The target was the bacterial ATP-dependent Clp protease adapter protein ClpS.

Target sequence: MSEVASQKQSATRTRKKSKTGEPSLYKVILLNDDYTTFDFVVSVLTGIFGKSVPEAVTITADVHHKGSGICGVFTRDIAETKVDMVTQSSKKAGFPLRCTIEKA

Starting antibody Fv, numbered sequentially along each chain: VH: EVQLVQSGAEVKKPGSSVKVSCKASGYTFSSYNISWVRQAPGQGLEWMGVIFLKYGKTNYAQKFQGRVTITADESTSTAYMELSSLRSEDTAVYYCARVLSFGTGALDYWGQGTLVTVSS VL: NFMLTQPHSVSESPGKTVTISCTRSSGNILANPVQWYQQRPGSAPTTVIYENDKRRSGVPDRFSGSIDSSSNSASLTISGLKTEDEADYYCQSRESGKTDLVFGGGTKLTVL

Structure prediction before any mutation:
Amino acid sequence: MSEVASQKQSATRTRKKSKTGEPSLYKVILLNDDYTTFDFVVSVLTGIFGKSVPEAVTITADVHHKGSGICGVFTRDIAETKVDMVTQSSKKAGFPLRCTIEKA
Amino acid sequence: EVQLVQSGAEVKKPGSSVKVSCKASGYTFSSYNISWVRQAPGQGLEWMGVIFLKYGKTNYAQKFQGRVTITADESTSTAYMELSSLRSEDTAVYYCARVLSFGTGALDYWGQGTLVTVSS
Amino acid sequence: NFMLTQPHSVSESPGKTVTISCTRSSGNILANPVQWYQQRPGSAPTTVIYENDKRRSGVPDRFSGSIDSSSNSASLTISGLKTEDEADYYCQSRESGKTDLVFGGGTKLTVL
């Protein structure tokens, strides 16, 4: 604390960082393709992103009509995990569904 | 104008095969999928399968798996449906249809139909 | 596997309104958008409604589609009936988890 009162510092900065700064947030974005079915995209949004069915339907319609749709906003580690889950679920189902992240 | 023009009516014997053509015009052929649908006399519509032109893949209804082959020739903008081991219950009008919306399977343009009669 | 159940036939007088139902037996109808096709005798089907409620170009606005999620059903409504509307009508949706398309059994509309 005395060194801490002047404390900035150092290898314990994760503790300080968690107290003061907000991590950068990333959008997870589904991309349209000409093979993946509407209901599979809905199932990804409900199962991986926790969306309600009506909300998932709305996002899925955006993907089909606008070329992409936002699935959610997360810290980088969580966003990367969600992308991997989509990739694995899509691969298992035989669909080329892709998603990306971009800084919010 | 988008058109799907199918080959003419055919009379076939049981045990033979039929290959129906569907020539597309008025759009970029490889940009849309083609489904095949049949209709027995006095009956409803029955989906047979689809070709995904962009991905070079086909999916068939389980009922027709092993008997149906759907192909396409991009140089002539023509899709084909071949049904083998024909039986009398395969007597139907066979339609090709363009898939409007990839995700929903909505069909927007239909061929005029090809009557295939299977009789001895 | 699932079924789309339609009434076998409906009839109504010119100028009136008719509604044709299409009930999905399993899987959520919201996740599997519904199409409607009109087929006049001796003709190929034509698309009248796609993606639940969108009219195909050239289809009169007296044709409308709707979804009732609580009953897992779709409806085609035709107002201001004309004798030219006399046809067979098919709903169509996708099988959950597959690329397969499924048609309803069809409804014969008679305009008396």
């Amino acid at each position: 604390m005395s060194e801490v009162a002047s404390q900035k510092q150092s290898a314990t900065r994760t503790r300080k960082k968690s107290k003061t700064g907000e991590p950068s947030l990333y959008k997870v974005i589904l991309l349209n393709d000409d093979y993946t079915t509407f209901d599979f995209v809905v199932s990804v949004l409900t199962g991986i992103f926790g969306k309600s069915v009506p909300e998932a339907v709305t996002i899925t319609a955006d993907v089909h009509h606008k070329g992409s749709g936002i699935c959610g906003v997360f810290t980088r580690d969580i966003a990367e995990t969600k992308v991997d889950m989509v990739t694995q679920s899509s691969k298992k189902a035989g669909f080329p569904l892709r998603c990306t992240i971009e800084k919010a | 104008e988008v058109q799907l023009v199918q080959s003419g009516a055919e009379v076939k014997k049981p045990g033979s095969s039929v290959k129906v053509s569907c020539k597309a015009s008025g759009y970029t052929f490889s940009s849309y999928n083609i489904s095949w649908v049949r209709q027995a006399p006095g009956q409803g519509l029955e989906w047979m399968g689809v070709i995904f032109l962009k991905y070079g893949k086909t999916n068939y209804a389980q009922k027709f798996q092993g008997r149906v082959t759907i192909t396409a020739d991009e140089s002539t903008s023509t899709a084909y449906m071949e049904l083998s081991s024909l039986r009398s219950e395969d007597t139907a009008v066979y339609y090709c249809a363009r898939v409007l919306s990839f995700g929903t399977g909505a069909l927007d343009y239909w061929g005029q139909g090809t009557l295939v009669t299977v009789s001895s | 596997n699932f079924m789309l159940t339609q009434p076998h036939s409906v009839s109504e007088s010119p100028g009136k309104t008719v509604t044709i139902s299409c009930t999905r037996s399993s899987g959520n109808i919201l996740a599997n958008p519904v199409q409607w096709y009109q087929q006049r005798p001796g003709s190929a089907p034509t698309t009248v409604i796609y993606e639940n409620d969108k009219r195909r170009s050239g289809v009169p606005d007296r044709f409308s589609g709707s979804i009732d999620s609580s009953s897992n059903s779709a409806s085609l409504t035709i107002s201001g009936l004309k004798t030219e509307d006399e046809a067979d009508y098919y709903c169509q949706s996708r099988e959950s988890g597959k690329t397969d398309l499924v048609f309803g059994g069809g409804t014969k509309l008679t305009v008396l």

Every structure and outcome below reflects a model's prediction of the interface rather than a laboratory measurement.

## Step 1: CDR-L1 and L3

Light-chain A31L, N32F and R94Q raised predicted affinity, and this variant became the reference, the design to build on and compare against. Light-chain F32 rested against target D39, which asparagine had only grazed. Light-chain L31 kept target V42 but lost D39, and light-chain Q94 drew back from target T37. No mutation could be credited alone.

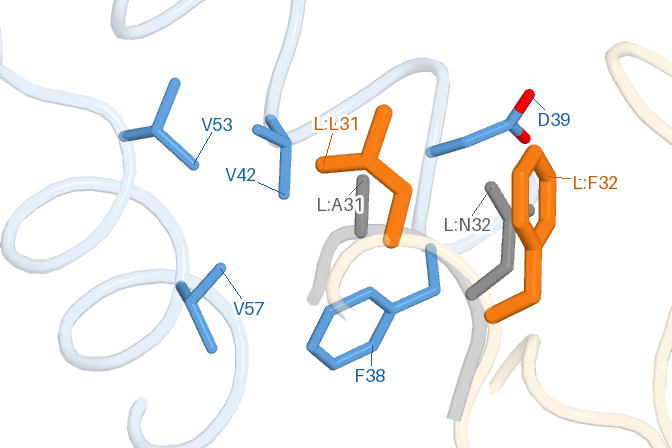
Light-chain A31L and N32F near target D39 and V42, with old side chains gray, new ones orange and target residues blue. In every panel, a dashed line is a polar contact in that particular model; some don't hold up in repeat predictions, and the text doesn't count them.

## Step 2: CDR-H1, H2 and L1

With heavy-chain S31K and K57Q and light-chain L31N, predicted affinity fell. Heavy-chain Q57 lost the lysine's contact with target Y35, and polar light-chain N31 only brushed target V42. The salt bridge from heavy-chain K54 to target D34 also disappeared, so several losses may have added up.

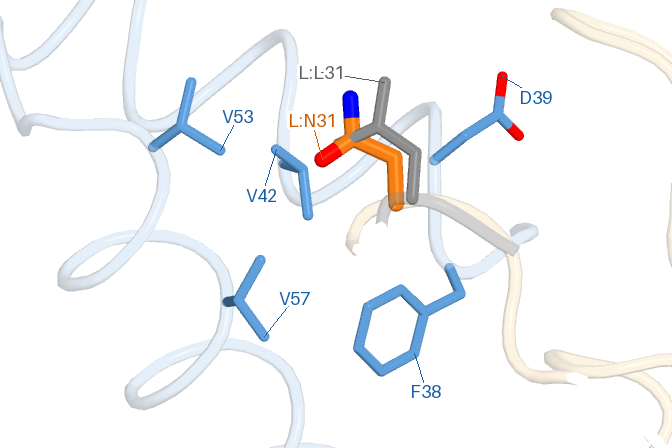
Light-chain L31N beside target D39, V42 and V53.

## Step 3: CDR-H3 and L3

Heavy-chain T104R and light-chain K98R left predicted affinity about level, and neither was kept. Heavy-chain R104 traded contact with target F38 for hydrogen bonds and a salt bridge to target D33. Losing the bridge between heavy-chain K54 and target D34, and the cost of stripping water from arginine, may have cancelled those gains.

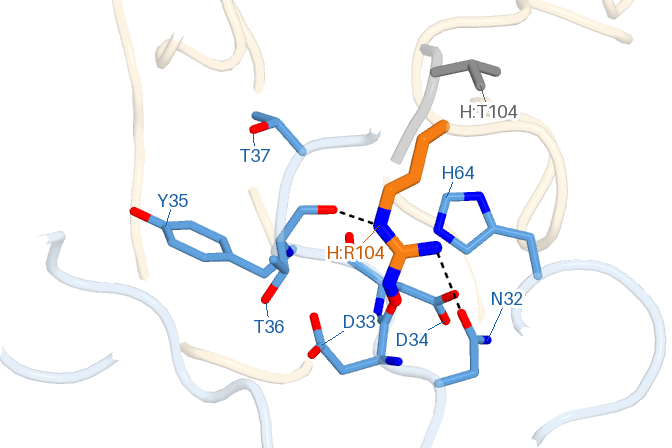
Heavy-chain T104R among target N32, D33, T36 and H64.

## Step 4: CDR-L1 and L2

Light-chain L31A, F32N and K54E made binding less likely, by the model. Light-chain A31 fell short of target V42 and light-chain E54 lost target H65, though light-chain N32 still met target D39. Thinner packing was a plausible cause.

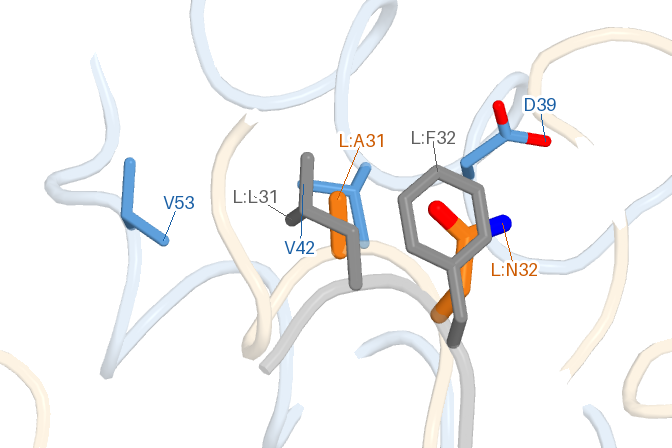
Light-chain L31A and F32N near target D39 and V42.

## Step 5: CDR-L1

Predicted affinity decreased with light-chain L31F and F32N. Light-chain F31 reached target D39, V42 and V53, while light-chain N32 only skimmed D39. Moving the aromatic ring one position apparently did not replace what it had supplied at light-chain 32.

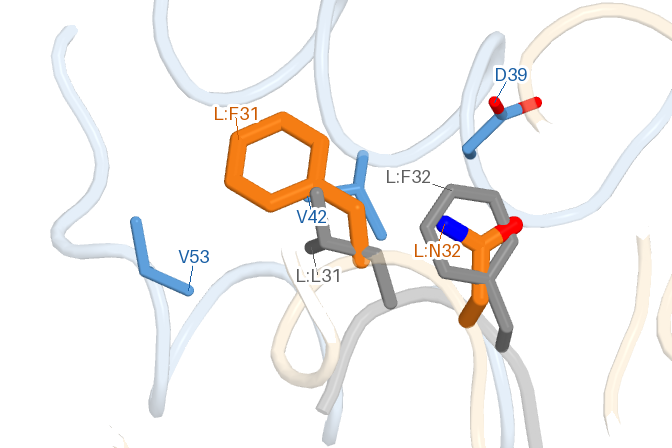
Light-chain L31F and F32N with target D39, V42 and V53.

## Step 6: The light-chain loops

Light-chain L31G, E51R and S96R lowered predicted affinity sharply. The model could not place the antibody reliably, leaving the new contacts unknown. The mutations removed a leucine that had touched target V42 and a glutamate that had hydrogen-bonded to target H65; either could have mattered.

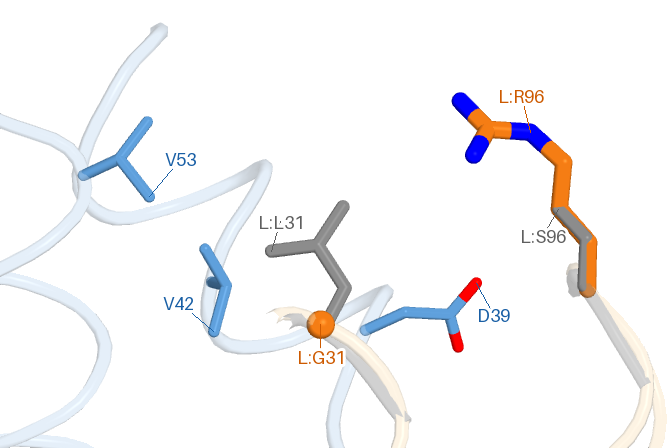
Light-chain L31G and S96R laid onto the reference pose near target D39 and V42.

## Step 7: CDR-H3, L1 and L3

Predicted affinity rose with heavy-chain F102V and light-chain L31A and S96T, making this the reference. Heavy-chain V102 left target N32 and H64 and met Y35, while heavy-chain T104 picked up target H64. Light-chain A31 formed a backbone-to-backbone hydrogen bond with target D39. Smaller side chains may have allowed a closer fit, although alanine had not made that bond in step 4, where light-chain F32 was absent.

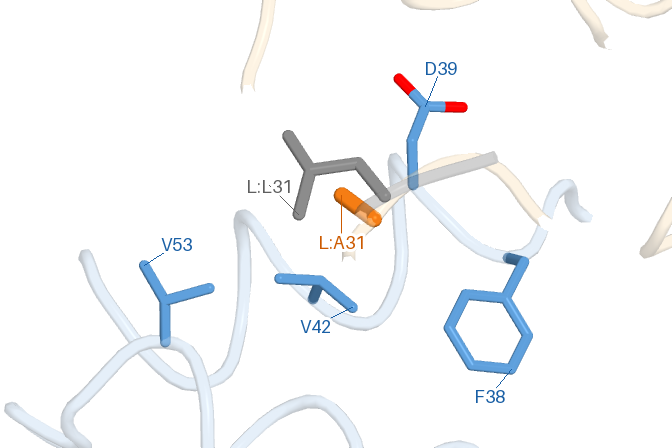
Light-chain L31A beside target F38, D39 and V42.

## Step 8: CDR-H1, H3 and L3

The variant with heavy-chain N33A and V102F and light-chain T96F was far less likely to bind, by the model. Heavy-chain V102 had lain against target D34 and Y35, while the other two sites had made only glancing contact. No dependable pose emerged to explain the drop.

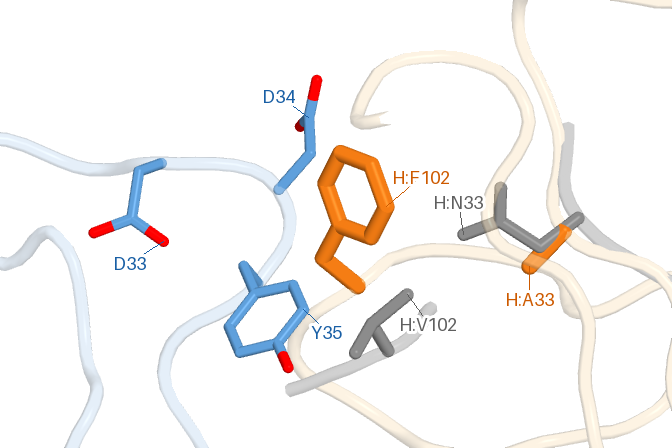
Heavy-chain V102F and N33A overlaid on the reference pose near target D34 and Y35.

## Step 9: CDR-H2 and L2

Heavy-chain F52I and light-chain R56L increased predicted affinity greatly and gave a new reference. Heavy-chain I52 still touched target Y35, which gained a hydrogen bond from heavy-chain N59 and packing from light-chain T99. The smaller isoleucine may have let these neighbours close around the tyrosine. Light-chain 56 had no lasting target contact before or after, though an indirect contribution remained possible.

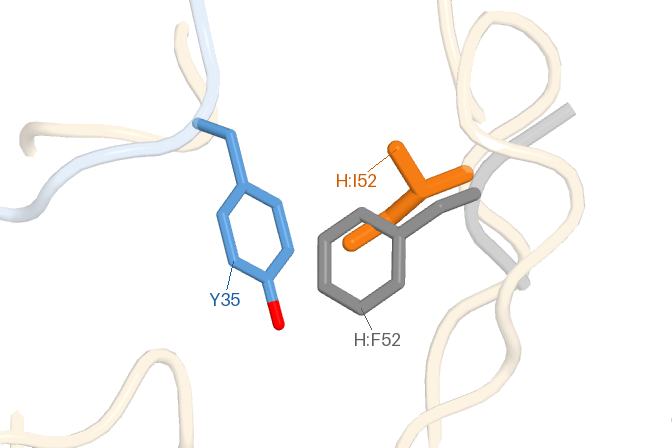
Heavy-chain F52I beside target Y35.

## Step 10: CDR-H2, H3 and L1

With heavy-chain I52F and V102I and light-chain F32M, predicted affinity fell steeply. Both heavy-chain sites had touched target Y35, and light-chain F32 had covered target D39. Disturbing both patches was a possible cause, but the new pose was too uncertain to interpret.

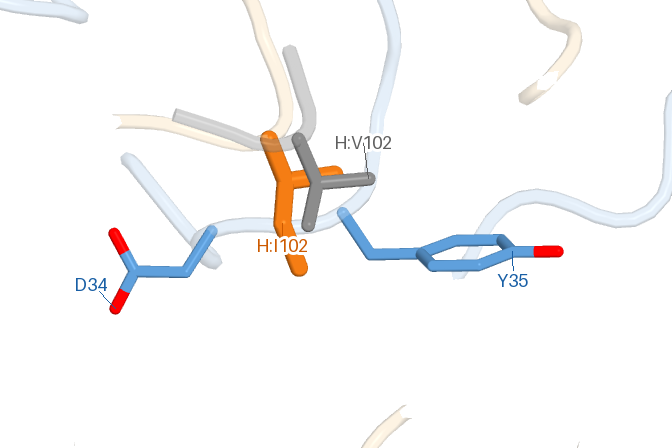
Heavy-chain V102I laid onto the reference pose near target D34 and Y35.

## Step 11: CDR-L1 and L2

Predicted affinity was much lower for light-chain A31M, F32R and E51L. Light-chain M31 preserved alanine's contacts, and light-chain R32 added a salt bridge to target D39. However, light-chain L51 replaced hydrogen bonds to target H64 and H65 with packing on F38 and H64, and heavy-chain N59 and light-chain T99 released target Y35. The salt bridge apparently could not compensate.

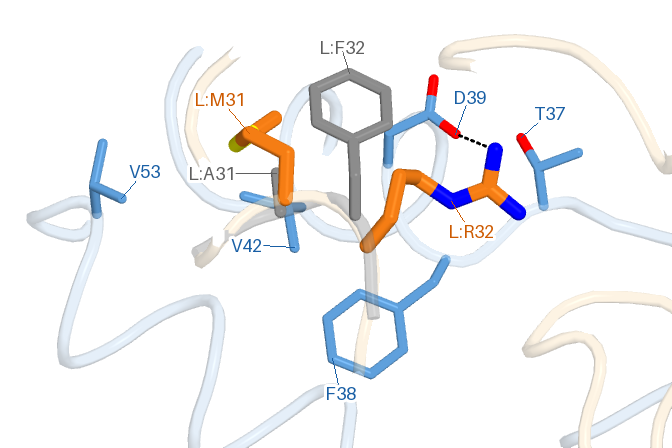
Light-chain A31M and F32R near target F38, D39 and V42.

## Step 12: CDR-L1

Light-chain L30I and F32W caused a large decrease in predicted affinity. Light-chain I30 extended its reach from target V53 to P54 and V57, and light-chain W32 hydrogen-bonded to target D39. Yet light-chain A31 lost its backbone bond and packing with that aspartate, suggesting that the new side chains unseated the loop.

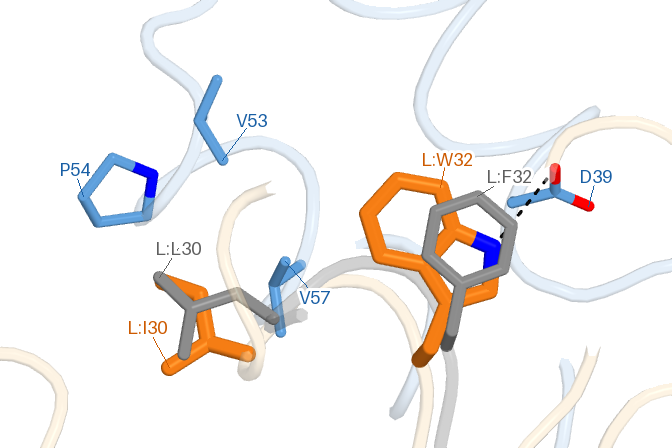
Light-chain L30I and F32W with target D39, V53, P54 and V57.

## Step 13: CDR-H2 and L3

Heavy-chain I52L with light-chain T96F and K98R gave lower predicted affinity. The light-chain sites remained peripheral. Heavy-chain L52 still met target Y35, but heavy-chain N59 and light-chain T99 no longer did, hinting that side-chain branching mattered as well as size.

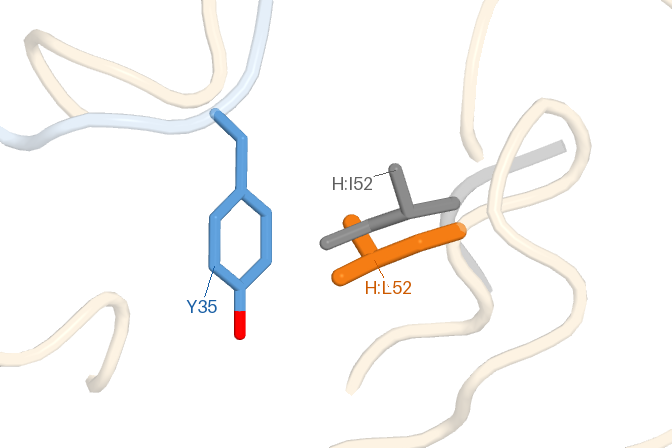
Heavy-chain I52L beside target Y35.

## Step 14: CDR-L2 and L3

Predicted affinity was essentially unchanged by light-chain E51H and T99Q, so the reference stood. Light-chain H51 lost the hydrogen bonds to target H64 and H65, and heavy-chain N59 lost its bond to target Y35. In possible compensation, light-chain Q99 bonded to that tyrosine's backbone and heavy-chain K57 settled against the same residue.

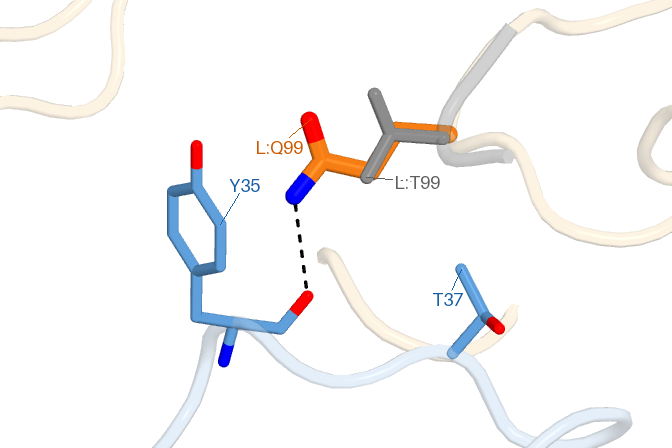
Light-chain T99Q near target Y35 and T37.

## Step 15: CDR-H3 and L3

Heavy-chain T104L and light-chain K98F and T99I made binding much less likely, by the model. The two threonines had touched target F38, H64 and Y35 between them. Larger nonpolar replacements may have fitted poorly, but there was no trustworthy pose to check.

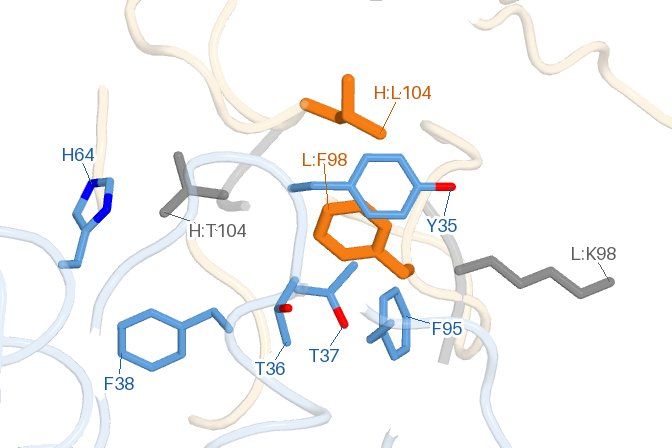
Light-chain K98F and heavy-chain T104L overlaid on the reference pose near target T37, F38 and H64.

## Step 16: CDR-H3 and L1

Predicted affinity fell sharply with heavy-chain V102F and G103N and light-chain L30F. Heavy-chain N103 kept glycine's backbone bond to target F38 and added bonds to the target backbone at D33 and T36. The antibody shifted, however, and heavy-chain N59 and light-chain T99 lost target Y35, perhaps because of the added bulk.

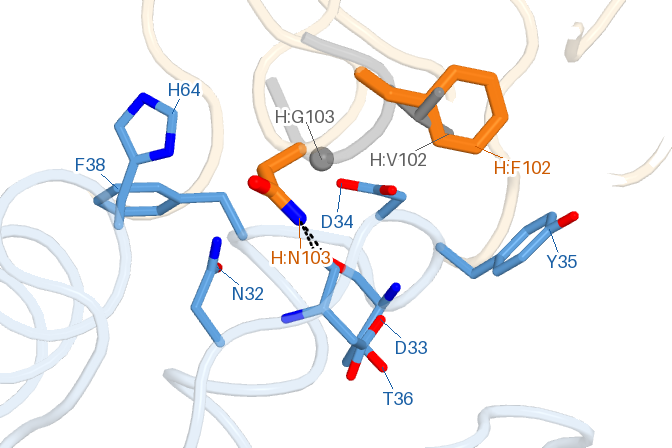
Heavy-chain G103N and V102F among target D33, Y35, T36 and F38.

## Step 17: CDR-H2, L1 and L3

For heavy-chain N59M with light-chain N28W and T99F, predicted affinity was far lower. The model found no convincing placement. Methionine could not reproduce the asparagine's hydrogen bond to target Y35, and phenylalanine may have crowded the same site.

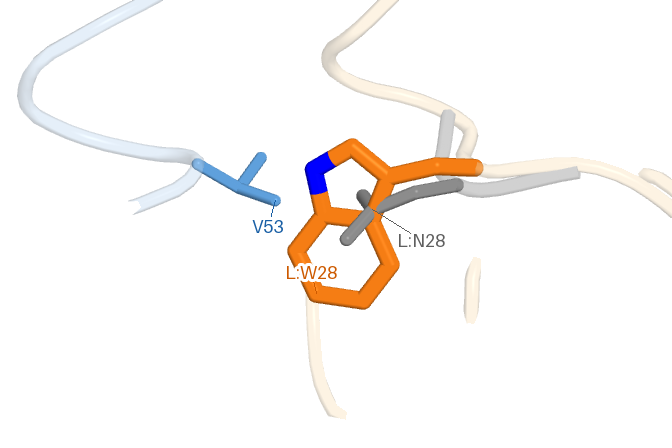
Light-chain N28W laid onto the reference pose beside target V53.

## Step 18: CDR-L1

Light-chain L30D and F32L decreased predicted affinity greatly. The old residues had rested on target V53 and D39, respectively, and the new arrangement was unresolved. Placing a charged aspartate beside a nonpolar valine was one plausible penalty.

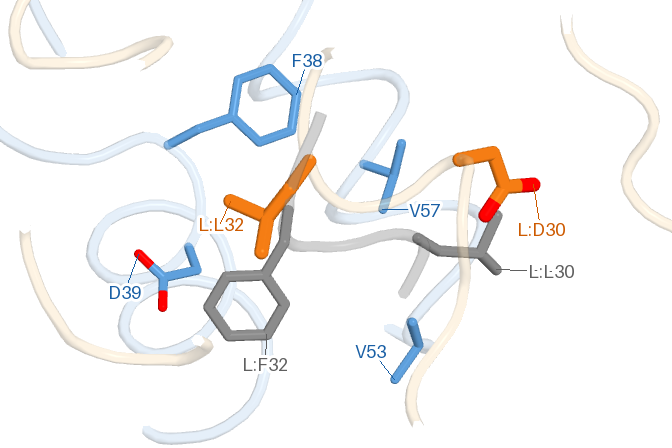
Light-chain L30D and F32L near target D39 and V53.

## What ClpS wants from a binder

The best design came from step 9, with predicted affinity far higher than at the start. It carried heavy-chain F52I and F102V and light-chain N32F, R56L, R94Q and S96T.

Final sequence: VH: EVQLVQSGAEVKKPGSSVKVSCKASGYTFSSYNISWVRQAPGQGLEWMGVIILKYGKTNYAQKFQGRVTITADESTSTAYMELSSLRSEDTAVYYCARVLSVGTGALDYWGQGTLVTVSS VL: NFMLTQPHSVSESPGKTVTISCTRSSGNILAFPVQWYQQRPGSAPTTVIYENDKRLSGVPDRFSGSIDSSSNSASLTISGLKTEDEADYYCQSQETGKTDLVFGGGTKLTVL

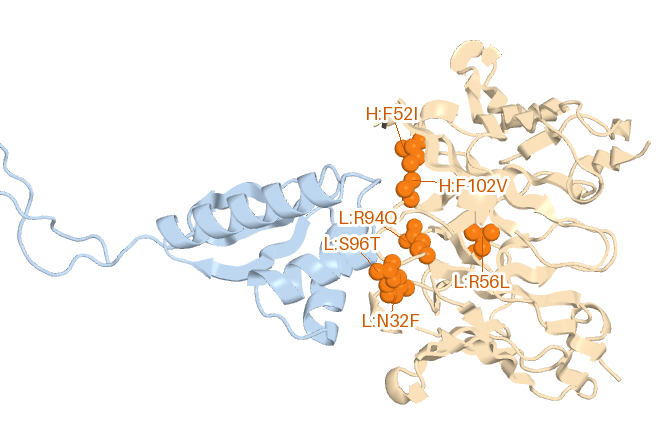
The final complex, with the target pale blue, the binder pale orange and side chains that differ from the start as orange spheres.

The predictions favored surrounding target Y35 with compact, branched side chains at heavy-chain I52 and V102 and light-chain T99, alongside the ring of heavy-chain Y55 and a hydrogen-bond partner such as heavy-chain N59.

At target F38 and D39, they favored backbone hydrogen bonds from small residues: heavy-chain G103 and light-chain A31 and G97. Heavy-chain T104 and light-chain F32 and P33 packed around these, and nonpolar light-chain L30 met target V53. Every variant that replaced light-chain F32 had lower predicted affinity, though each carried other mutations too. Light-chain E51 supplied a polar partner for target H64 and H65, but histidine was tolerated there alongside light-chain T99Q.

The predictions generally disfavored extra bulk at these close-fitting positions. New hydrogen bonds and salt bridges brought no gain when they came with the loss of existing contacts around target Y35 or D39.